# A nanobody meets a tetratricopeptide repeat protein: reading the interface residue by residue

## The starting design and its target

Our target was a tetratricopeptide repeat protein from an unclassified Pseudomonas, possibly one domain of a longer chain. Repeats of this family are pairs of packed helices that often serve as docking surfaces for other proteins.

Target sequence: MVCPHFSTAQNVWVYNDLGFYLAEGGRDELALKFYRGVEAVGKRTVLMLNIADSLWRLDRRDEAQRYYSQYRDAMSADGKAQKIPRRVVERSAIQGMKN

The binder was a nanobody, a single antibody domain of 122 residues that reaches its target mostly through three loops, CDR1, CDR2 and CDR3.

Starting design: QVQLQESGGGLVQAGGSLRLSCAASGSLVPSRAMGWYRQAPGKEREFVATISYFGLTRYADSVKGRFTISRDNAKNTVYLQMNSLKPEDTAVYYCAVPELFGSRDSDDVDYWGQGTQVTVSS

Predicted starting complex, target first:
Amino acid sequence: MVCPHFSTAQNVWVYNDLGFYLAEGGRDELALKFYRGVEAVGKRTVLMLNIADSLWRLDRRDEAQRYYSQYRDAMSADGKAQKIPRRVVERSAIQGMKN
Amino acid sequence: QVQLQESGGGLVQAGGSLRLSCAASGSLVPSRAMGWYRQAPGKEREFVATISYFGLTRYADSVKGRFTISRDNAKNTVYLQMNSLKPEDTAVYYCAVPELFGSRDSDDVDYWGQGTQVTVSS
Repeated sequence: MVCPHFSTAQNVWVYNDLGFYLAEGGRDELALKFYRGVEAVGKRTVLMLNIADSLWRLDRRDEAQRYYSQYRDAMSADGKAQKIPRRVVERSAIQGMKN
Repeated sequence: QVQLQESGGGLVQAGGSLRLSCAASGSLVPSRAMGWYRQAPGKEREFVATISYFGLTRYADSVKGRFTISRDNAKNTVYLQMNSLKPEDTAVYYCAVPELFGSRDSDDVDYWGQGTQVTVSS
């Protein structure tokens, strides 16, 4: 029986997987609900990218920029700046978008 | 504690097939994604394939169409069927449990197996 409350420590991977599946199918608003549940359990660098990409596709660019910046900062702090995707560099620099 | 045990490696002629298995034991939550990476001599460890608990799969471009990842959730075991093998597939193959499904970065892997050698002779 699947519990309708999302994310506990025991369910974070299932909910991330569901979010990712929904996002690949174009259901980004629903994907974000699952991702937000995972986020509530704790910060995860890879999750910030997943959330940012979904927000970007939904044209919620100010919100996406903040998550791309968090991802970029976390990658840099971990010594992984060279692995930051080009889209993150470009999209984390966007400001002033109205929603 | 989590233990990942690979099997099925070996020597095979080009064009041949091998099937790798990886059984997870210990305290691994059954809902984790599982996958395969490989490392050829003198090269960095590279992504091969991953499969989610629900059966979503992702493959490296170099193996797409030739390799198939599958899993048996009841046995907590992941498989890699490798067909049409080429000499460039020669590597040590590692079973992996990534932190989250979707990342291909080896730095985001939580657990590694010991590795199994696959050698493809021409």

Residues are numbered straight along each chain, not by an antibody scheme. Nothing here was tested at the bench: the structures and every effect on binding are a model's predictions. The model could not settle on how the starting design sits against the target, so at first there were no contacts to reason from. Each round changed the best design so far, which I'll call the template.

## The tip of CDR2, and the loops around it

Round one was F54H, in the binder's CDR2. It swapped a greasy aromatic ring for a smaller, more polar one, and what Phe54 touched was unknown. Relative to the template, F54H was predicted to make an equivalent binder of the target. His54 had no reliable placement either, so the contacts couldn't explain the tie. The template stayed.

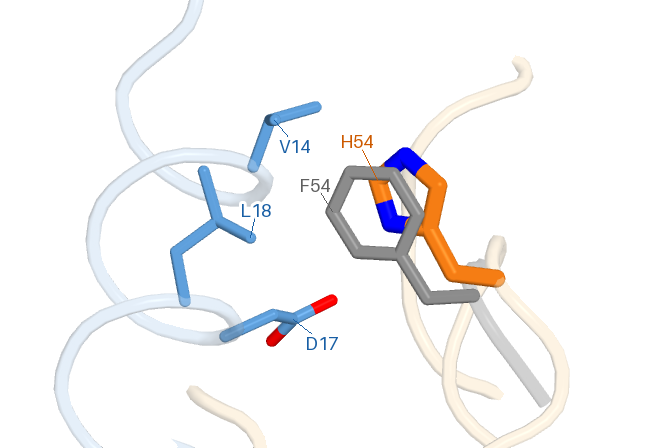
Close-up of F54H, with the old side chain in gray, the new one in orange and target residues Val14, Asp17 and Leu18 in blue. Each close-up shows one of several predicted models, with close polar atoms joined by dashes; the text follows the consensus of the predictions, so the two can differ.

Round two combined R32I/S52K/F101R/D107K, spread over all three loops. Arg32 lost its positive charge, Ser52 and Phe101 gained one, and Asp107 went from negative to positive. The old contacts were again unknown. With all four applied, binding to the target was presumably reduced. No dependable pose emerged, and four simultaneous changes can't be told apart, so none takes the blame. The template was kept.

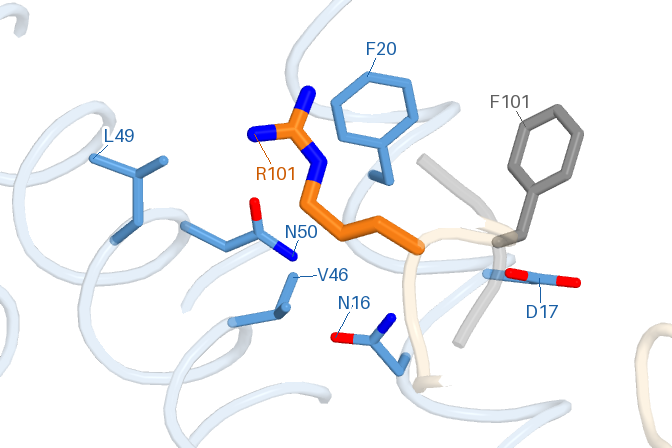
Close-up of F101R, with target residues Asn16, Asp17, Phe20, Val46, Leu49 and Asn50.

Round three, Y53F, removed a single hydroxyl group from a CDR2 ring whose contacts were not yet known. Now, when it came to Y53F, predicted binding stayed where it was. Phe53 came only marginally near the target's Asp17, so the hydroxyl was probably not doing much. The mutation was not carried forward.

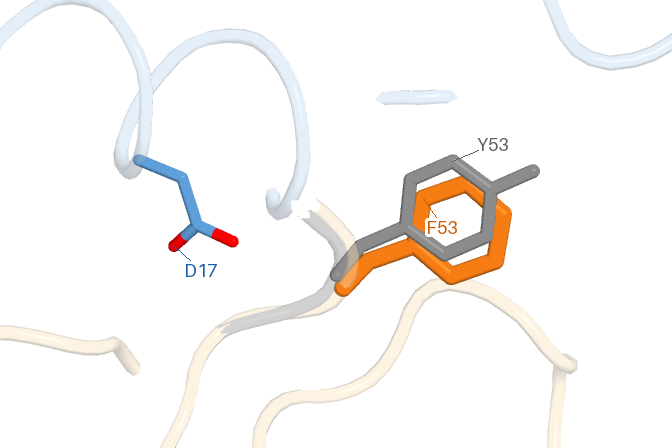
Close-up of Y53F, with target residue Asp17.

Round four returned to CDR1 with R32S, trading a long, charged side chain for a short, neutral one. Arg32's own contacts were still unresolved. Carrying R32S, the modelled complex appeared less stable than the template. Ser32 had no trustworthy position, but the lost length and charge may both have mattered. Arg32 stayed.

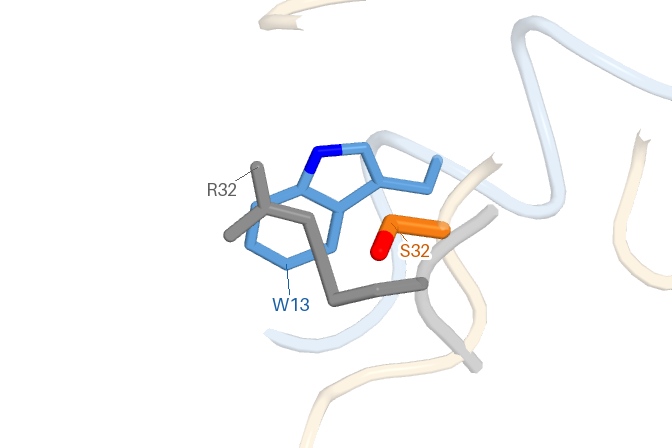
Close-up of R32S, with target residue Trp13.

## CDR3 and the middle of CDR2

Round five was S106N, in the binder's CDR3. It replaced a small polar side chain with a longer one carrying an amide, at a position with no known contacts. On the matter of S106N, binding was predicted to improve. The binder now had a readable pose, yet Asn106 itself held no lasting contact in it, so the contacts don't say why the mutation helped. S106N entered the template.

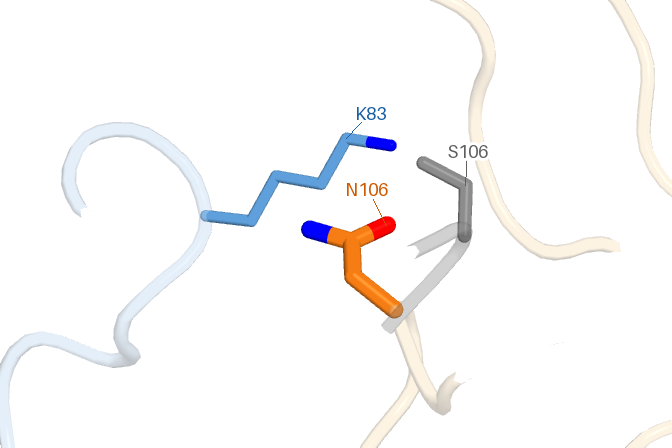
Close-up of S106N, with the old binder laid onto the new pose and target residue Lys83.

With contacts to read, round six tried R58V at the end of CDR2, where Arg58 lay against the target's Phe20. The verdict on R58V was unchanged binding, as far as the model could tell. Val58 kept no steady contact, which suggests that Arg58's touch on Phe20 was worth little in this pose. The template kept its arginine.

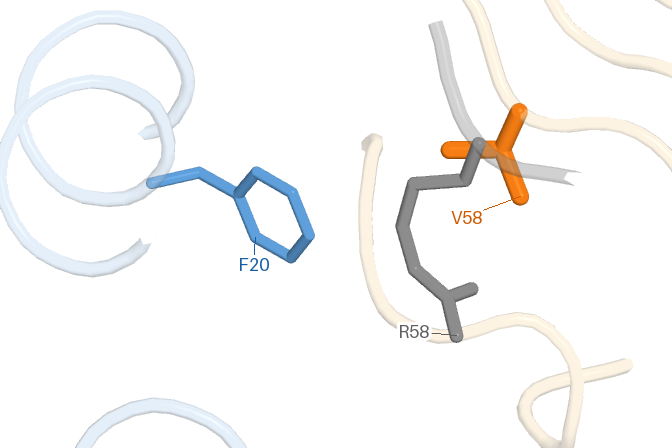
Close-up of R58V, with target residue Phe20.

Round seven was S52D. Ser52, in CDR2, rested against the target's Asp17, and the mutation put a negative charge there. Relative to the template, S52D was predicted to make a far poorer binder of the target. The confident pose disappeared. The likely reason is repulsion, since two aspartates with like charges would have faced each other. Ser52 remained.

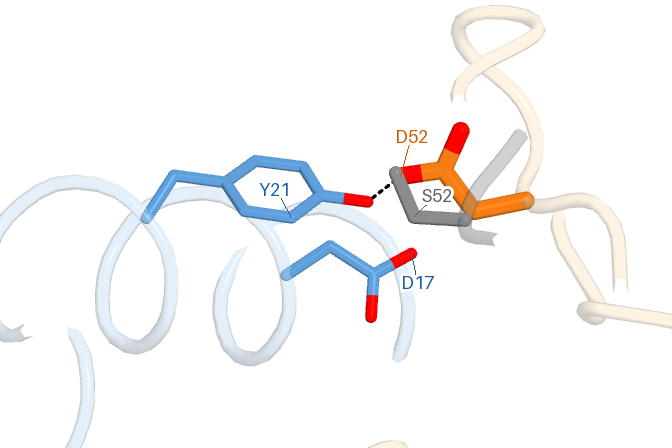
Close-up of S52D, with target residues Asp17 and Tyr21.

Round eight, L100H, went to the heart of CDR3. Leu100 nestled among the target's Asn16, Arg44, Val46 and Leu47. With L100H applied, binding to the target was presumably reduced, and the pose was no longer confident. Histidine is more polar than leucine, so it was probably a weaker partner for Val46 and Leu47. The template held.

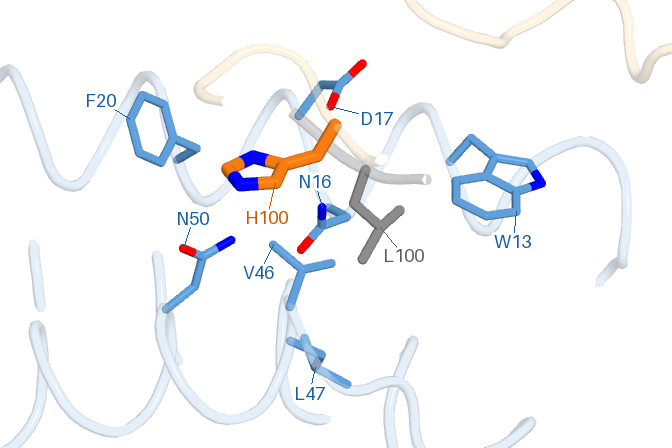
Close-up of L100H, with target residues Trp13, Asn16, Asp17, Phe20, Val46, Leu47 and Asn50.

## Position 52 and its neighbors in CDR3

Round nine came back to Ser52, still against Asp17, with S52L: larger, greasy and uncharged. Now, when it came to S52L, predicted binding stayed where it was. Leu52 kept the contact with Asp17. Elsewhere Leu100 reached the target's Trp13, and Ser103 formed a hydrogen bond with Arg87. Those gains brought no predicted benefit, and the contacts don't show what offset them. Serine was retained.

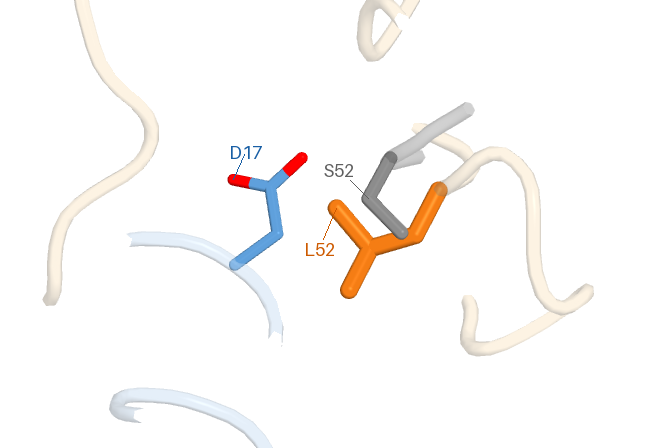
Close-up of S52L, with target residue Asp17.

Round ten, S52Y, placed a bulky aromatic ring at the same spot beside Asp17. Carrying S52Y, the modelled complex appeared less stable than the template. Tyr52 still lay on Asp17. Tyr53 picked up Val14 and Leu100 picked up Trp13, while Phe54 let go of Val14. That balance doesn't explain the loss, though the ring's size may have strained the fit. The template was unchanged.

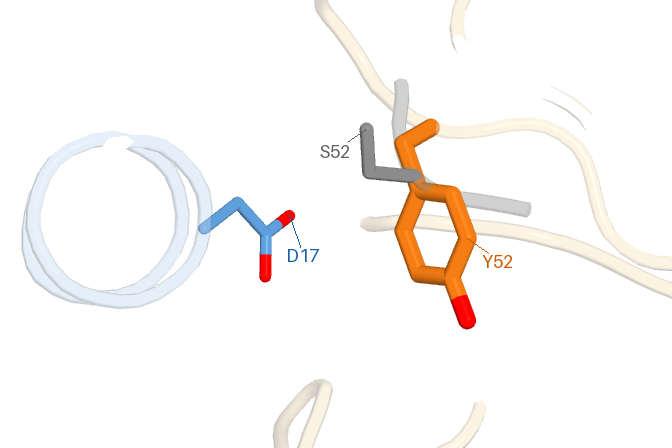
Close-up of S52Y, with target residue Asp17.

Round eleven was N106E, at the CDR3 position that had no lasting contact of its own. It exchanged a neutral amide for a negative charge. On the matter of N106E, binding was predicted to suffer, and the pose lost its confidence. Since Asp105 and Asp107 flank this position in the binder, a third acid between them may have been unwelcome. Asn106 stayed.

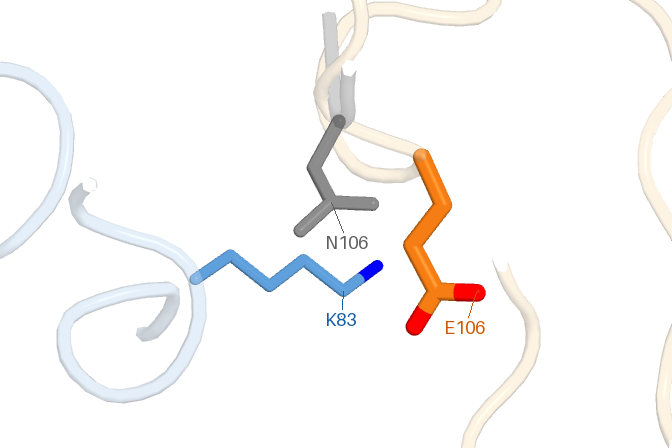
Close-up of N106E, with the variant laid onto the earlier design's pose and target residue Lys83.

Round twelve combined S52R/L100Q/F101L/G102D. Ser52 sat on Asp17, and Leu100 on Asn16, Arg44, Val46 and Leu47. Phe101 made backbone hydrogen bonds to Asn16 and Asn50 while its ring lay on Phe20. Gly102 only grazed Phe20, Val46 and Asn50. The verdict on the combination was reduced binding, by prediction. No confident contacts survived at any of the four positions, and the round can't say which mutation was responsible. None was adopted.

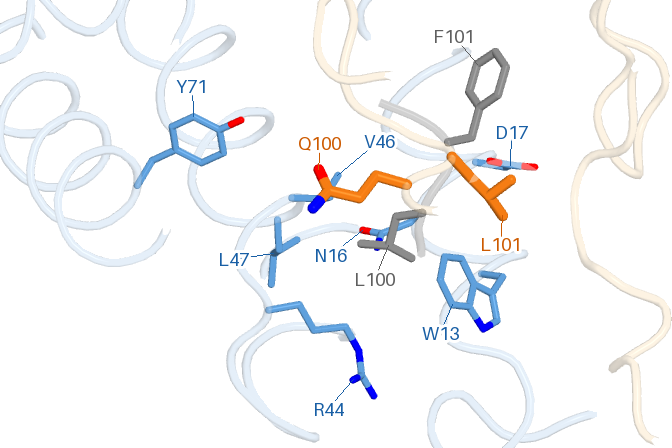
Close-up of L100Q and F101L, with target residues Trp13, Asn16, Asp17, Arg44, Val46, Leu47 and Tyr71.

## From the CDR3 turn to CDR1 and back

Round thirteen was S103P. Ser103 was well occupied: it lay against Phe20, made a backbone hydrogen bond to Asn50, and formed another hydrogen bond with Asp53. Relative to the template, S103P was predicted to make a better binder of the target. Pro103 gave up both hydrogen bonds, kept Phe20 and added Leu49. Proline's nonpolar ring probably suited these two greasy neighbors better than serine did. S103P joined the template.

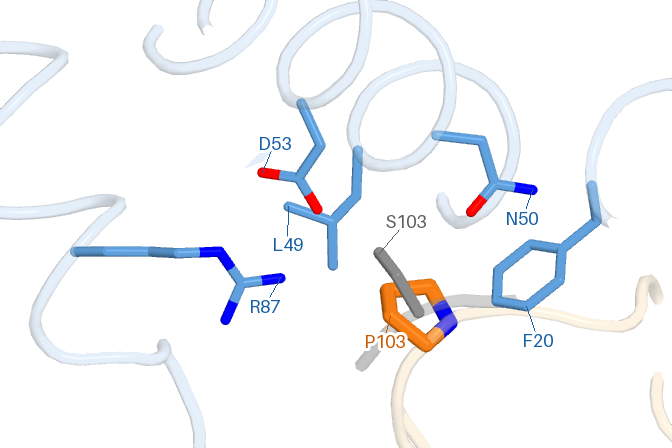
Close-up of S103P, with target residues Phe20, Leu49, Asn50, Asp53 and Arg87.

Round fourteen, R32K, kept the positive charge in CDR1 but changed its carrier. Arg32 lay against the target's Trp13. With R32K applied, binding to the target was presumably reduced. Lys32 still touched Trp13, and Asp105 even gained a contact with Pro85, so the contact list doesn't account for the drop. Arginine's larger, flat end group may simply have suited the tryptophan better. Arg32 was kept.

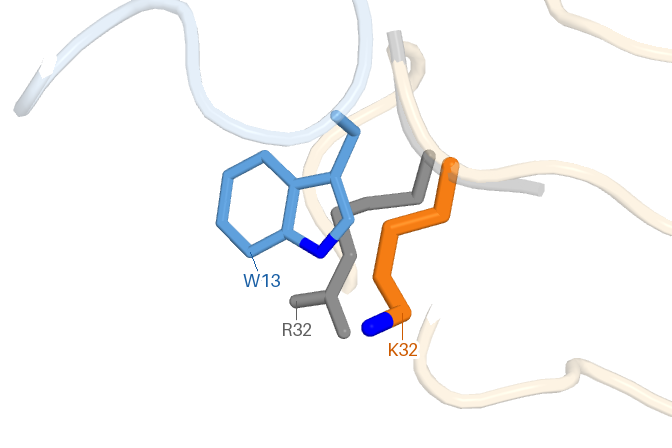
Close-up of R32K, with target residue Trp13.

Round fifteen was V29R, also in CDR1, where Val29 leaned on the same Trp13. Now, when it came to V29R, predicted binding stayed where it was. Arg29 kept Trp13, touched Gln10 and made a side-chain hydrogen bond to Gln10's backbone. Here more contacts did not mean a better prediction, perhaps because pulling a charged group out of water has its own cost. The template did not change.

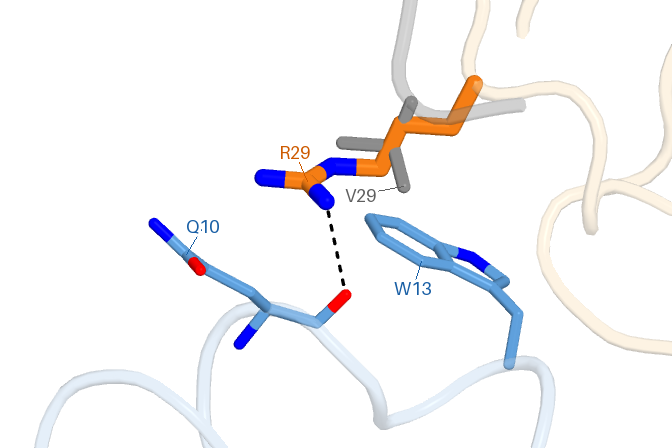
Close-up of V29R, with target residues Gln10 and Trp13.

Round sixteen cut Leu100 back to a stub with L100A. The leucine still filled its place among Asn16, Arg44, Val46 and Leu47. Carrying L100A, the modelled complex appeared much less stable than the template. Ala100 merely brushed Asp17 and Val46, and the salt bridge between the binder's Asp107 and the target's Lys83 was lost too. Alanine was probably too small to fill leucine's place. Leu100 stayed.

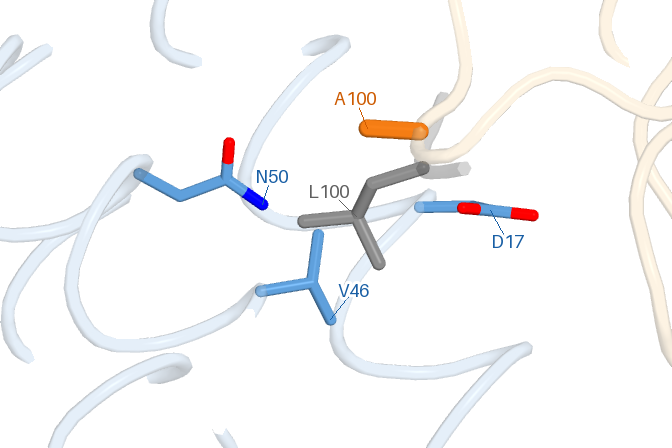
Close-up of L100A, with the old binder laid onto the new pose and target residues Asp17, Val46 and Asn50.

Round seventeen, G102S, added a small side chain next door, where Gly102 made only light contact with Phe20, Val46 and Asn50. On the matter of G102S, binding was predicted to suffer badly. Ser102 kept only a faint touch on Val46. Phe101 lost its backbone hydrogen bond to Asn50, and Pro103 lost Leu49. There was probably little room for any side chain here. The glycine was retained.

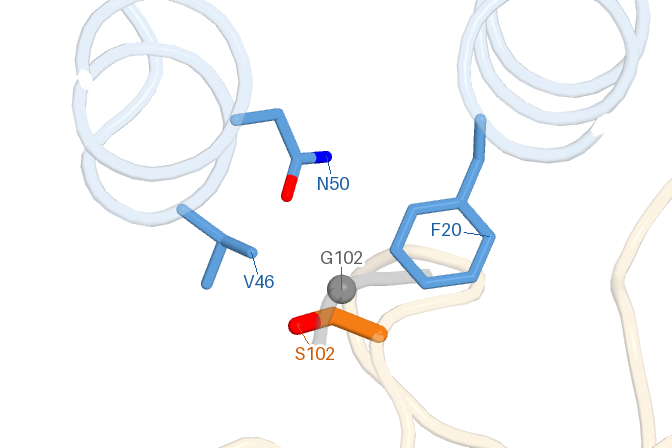
Close-up of G102S, with target residues Phe20, Val46 and Asn50.

## CDR1 and CDR2 against the first helices

Round eighteen combined S31L/A33P/F54T/E99D. Ser31 had light contact with Gln10, Trp13, Val14 and Asp17, and Ala33 had none that lasted. Phe54 lay on Val14, Asp17 and Leu18. Glu99 made a backbone hydrogen bond to Trp13 and a salt bridge with Arg44. The verdict on the set was improved binding, by a large predicted margin. Leu31 now sat firmly on Trp13, Pro33 grazed it, and Thr54 formed a hydrogen bond with Asp17. Asp99 preserved both of Glu99's interactions. Ser52 also gained a hydrogen bond to Asp17, Leu56 a contact with Asp17, and Asp105 one with Pro85, while Pro103 lost Phe20 and Asp107 its salt bridge with Lys83. Swapping grease for a polar group beside Asp17 may have helped, but the credit belongs to the four together. All entered the template.

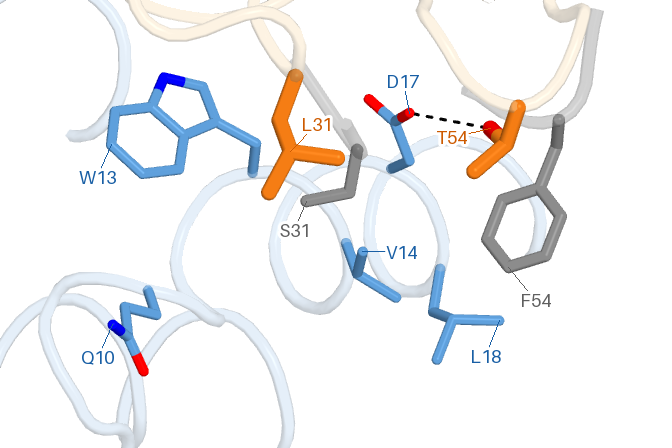
Close-up of F54T and S31L, with target residues Gln10, Trp13, Val14, Asp17 and Leu18.

Round nineteen was L56I, in CDR2. Leu56 touched Asp17, Phe20 and Tyr21, and isoleucine is equally greasy but branched differently. Relative to the template, L56I was predicted to make a far poorer binder of the target. Ile56 kept Asp17 and Tyr21 but lost Phe20. With size and polarity so similar, the side chain's shape was probably what mattered. Leu56 stayed.

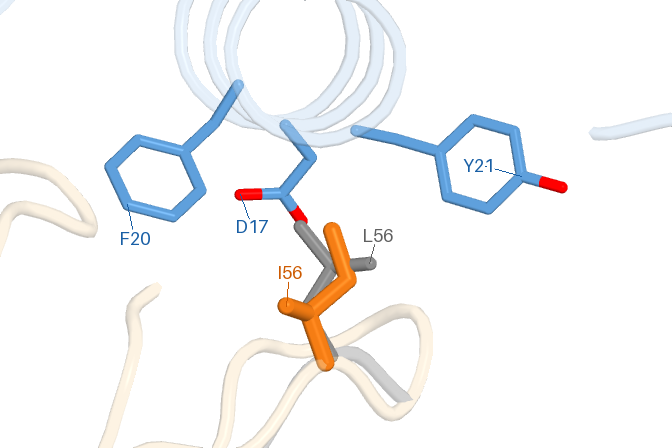
Close-up of L56I, with target residues Asp17, Phe20 and Tyr21.

## The whole complex

The series closed there, and the best design overall was the template from round eighteen. It carried S31L/A33P/F54T/E99D/S103P/S106N, and its predicted binding was far better than the starting design's.

Final design: QVQLQESGGGLVQAGGSLRLSCAASGSLVPLRPMGWYRQAPGKEREFVATISYTGLTRYADSVKGRFTISRDNAKNTVYLQMNSLKPEDTAVYYCAVPDLFGPRDNDDVDYWGQGTQVTVSS

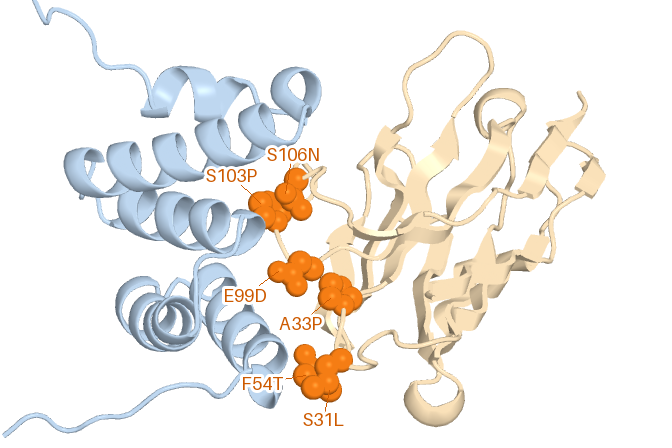
The whole final complex, with the target in pale blue, the binder in pale orange, and the side chains that differ from the start as orange spheres.

## What this target wants from a binder

The predictions favored a greasy CDR3 center. Leucine at 100 lay among Trp13, Asn16, Arg44, Val46 and Leu47, and both histidine and alanine were predicted to be worse. Phenylalanine at 101 covered Phe20 and made backbone hydrogen bonds to Asn16 and Asn50, though it was only ever changed alongside other residues. Glycine at 102 looked best left bare. Proline was favored over serine at 103, and asparagine over both serine and glutamate at 106. In the final model Asn106 reached Val46, Leu49 and Tyr71.

In CDR2, leucine at 56 was favored over isoleucine. Around Asp17, the model favored small, uncharged polar groups: Ser52 and Thr54 both formed hydrogen bonds with it. At 52 an aspartate was strongly disfavored and a tyrosine disfavored, while a leucine was tolerated. Threonine at 54 was tested only within its group of four.

In CDR1, arginine at 32 was favored over serine and lysine. Leucine at 31 gave Trp13 another greasy partner, again with credit shared. Positions 29, 53 and 58 tolerated the single swaps tried, though only in earlier templates; Arg58 later gained a salt bridge with Glu24 that was never tested.

The target's basic residues offered partners for acids: Asp99 paired with Arg44, Asp105 with Arg87, and Asp108 with Lys80, although Asp108 also sat near the like-charged Asp78. None of these pairs was tested alone. What the predictions advise against is clearer: a negative charge facing Asp17, a shortened or more polar residue at 100, and any side chain at 102.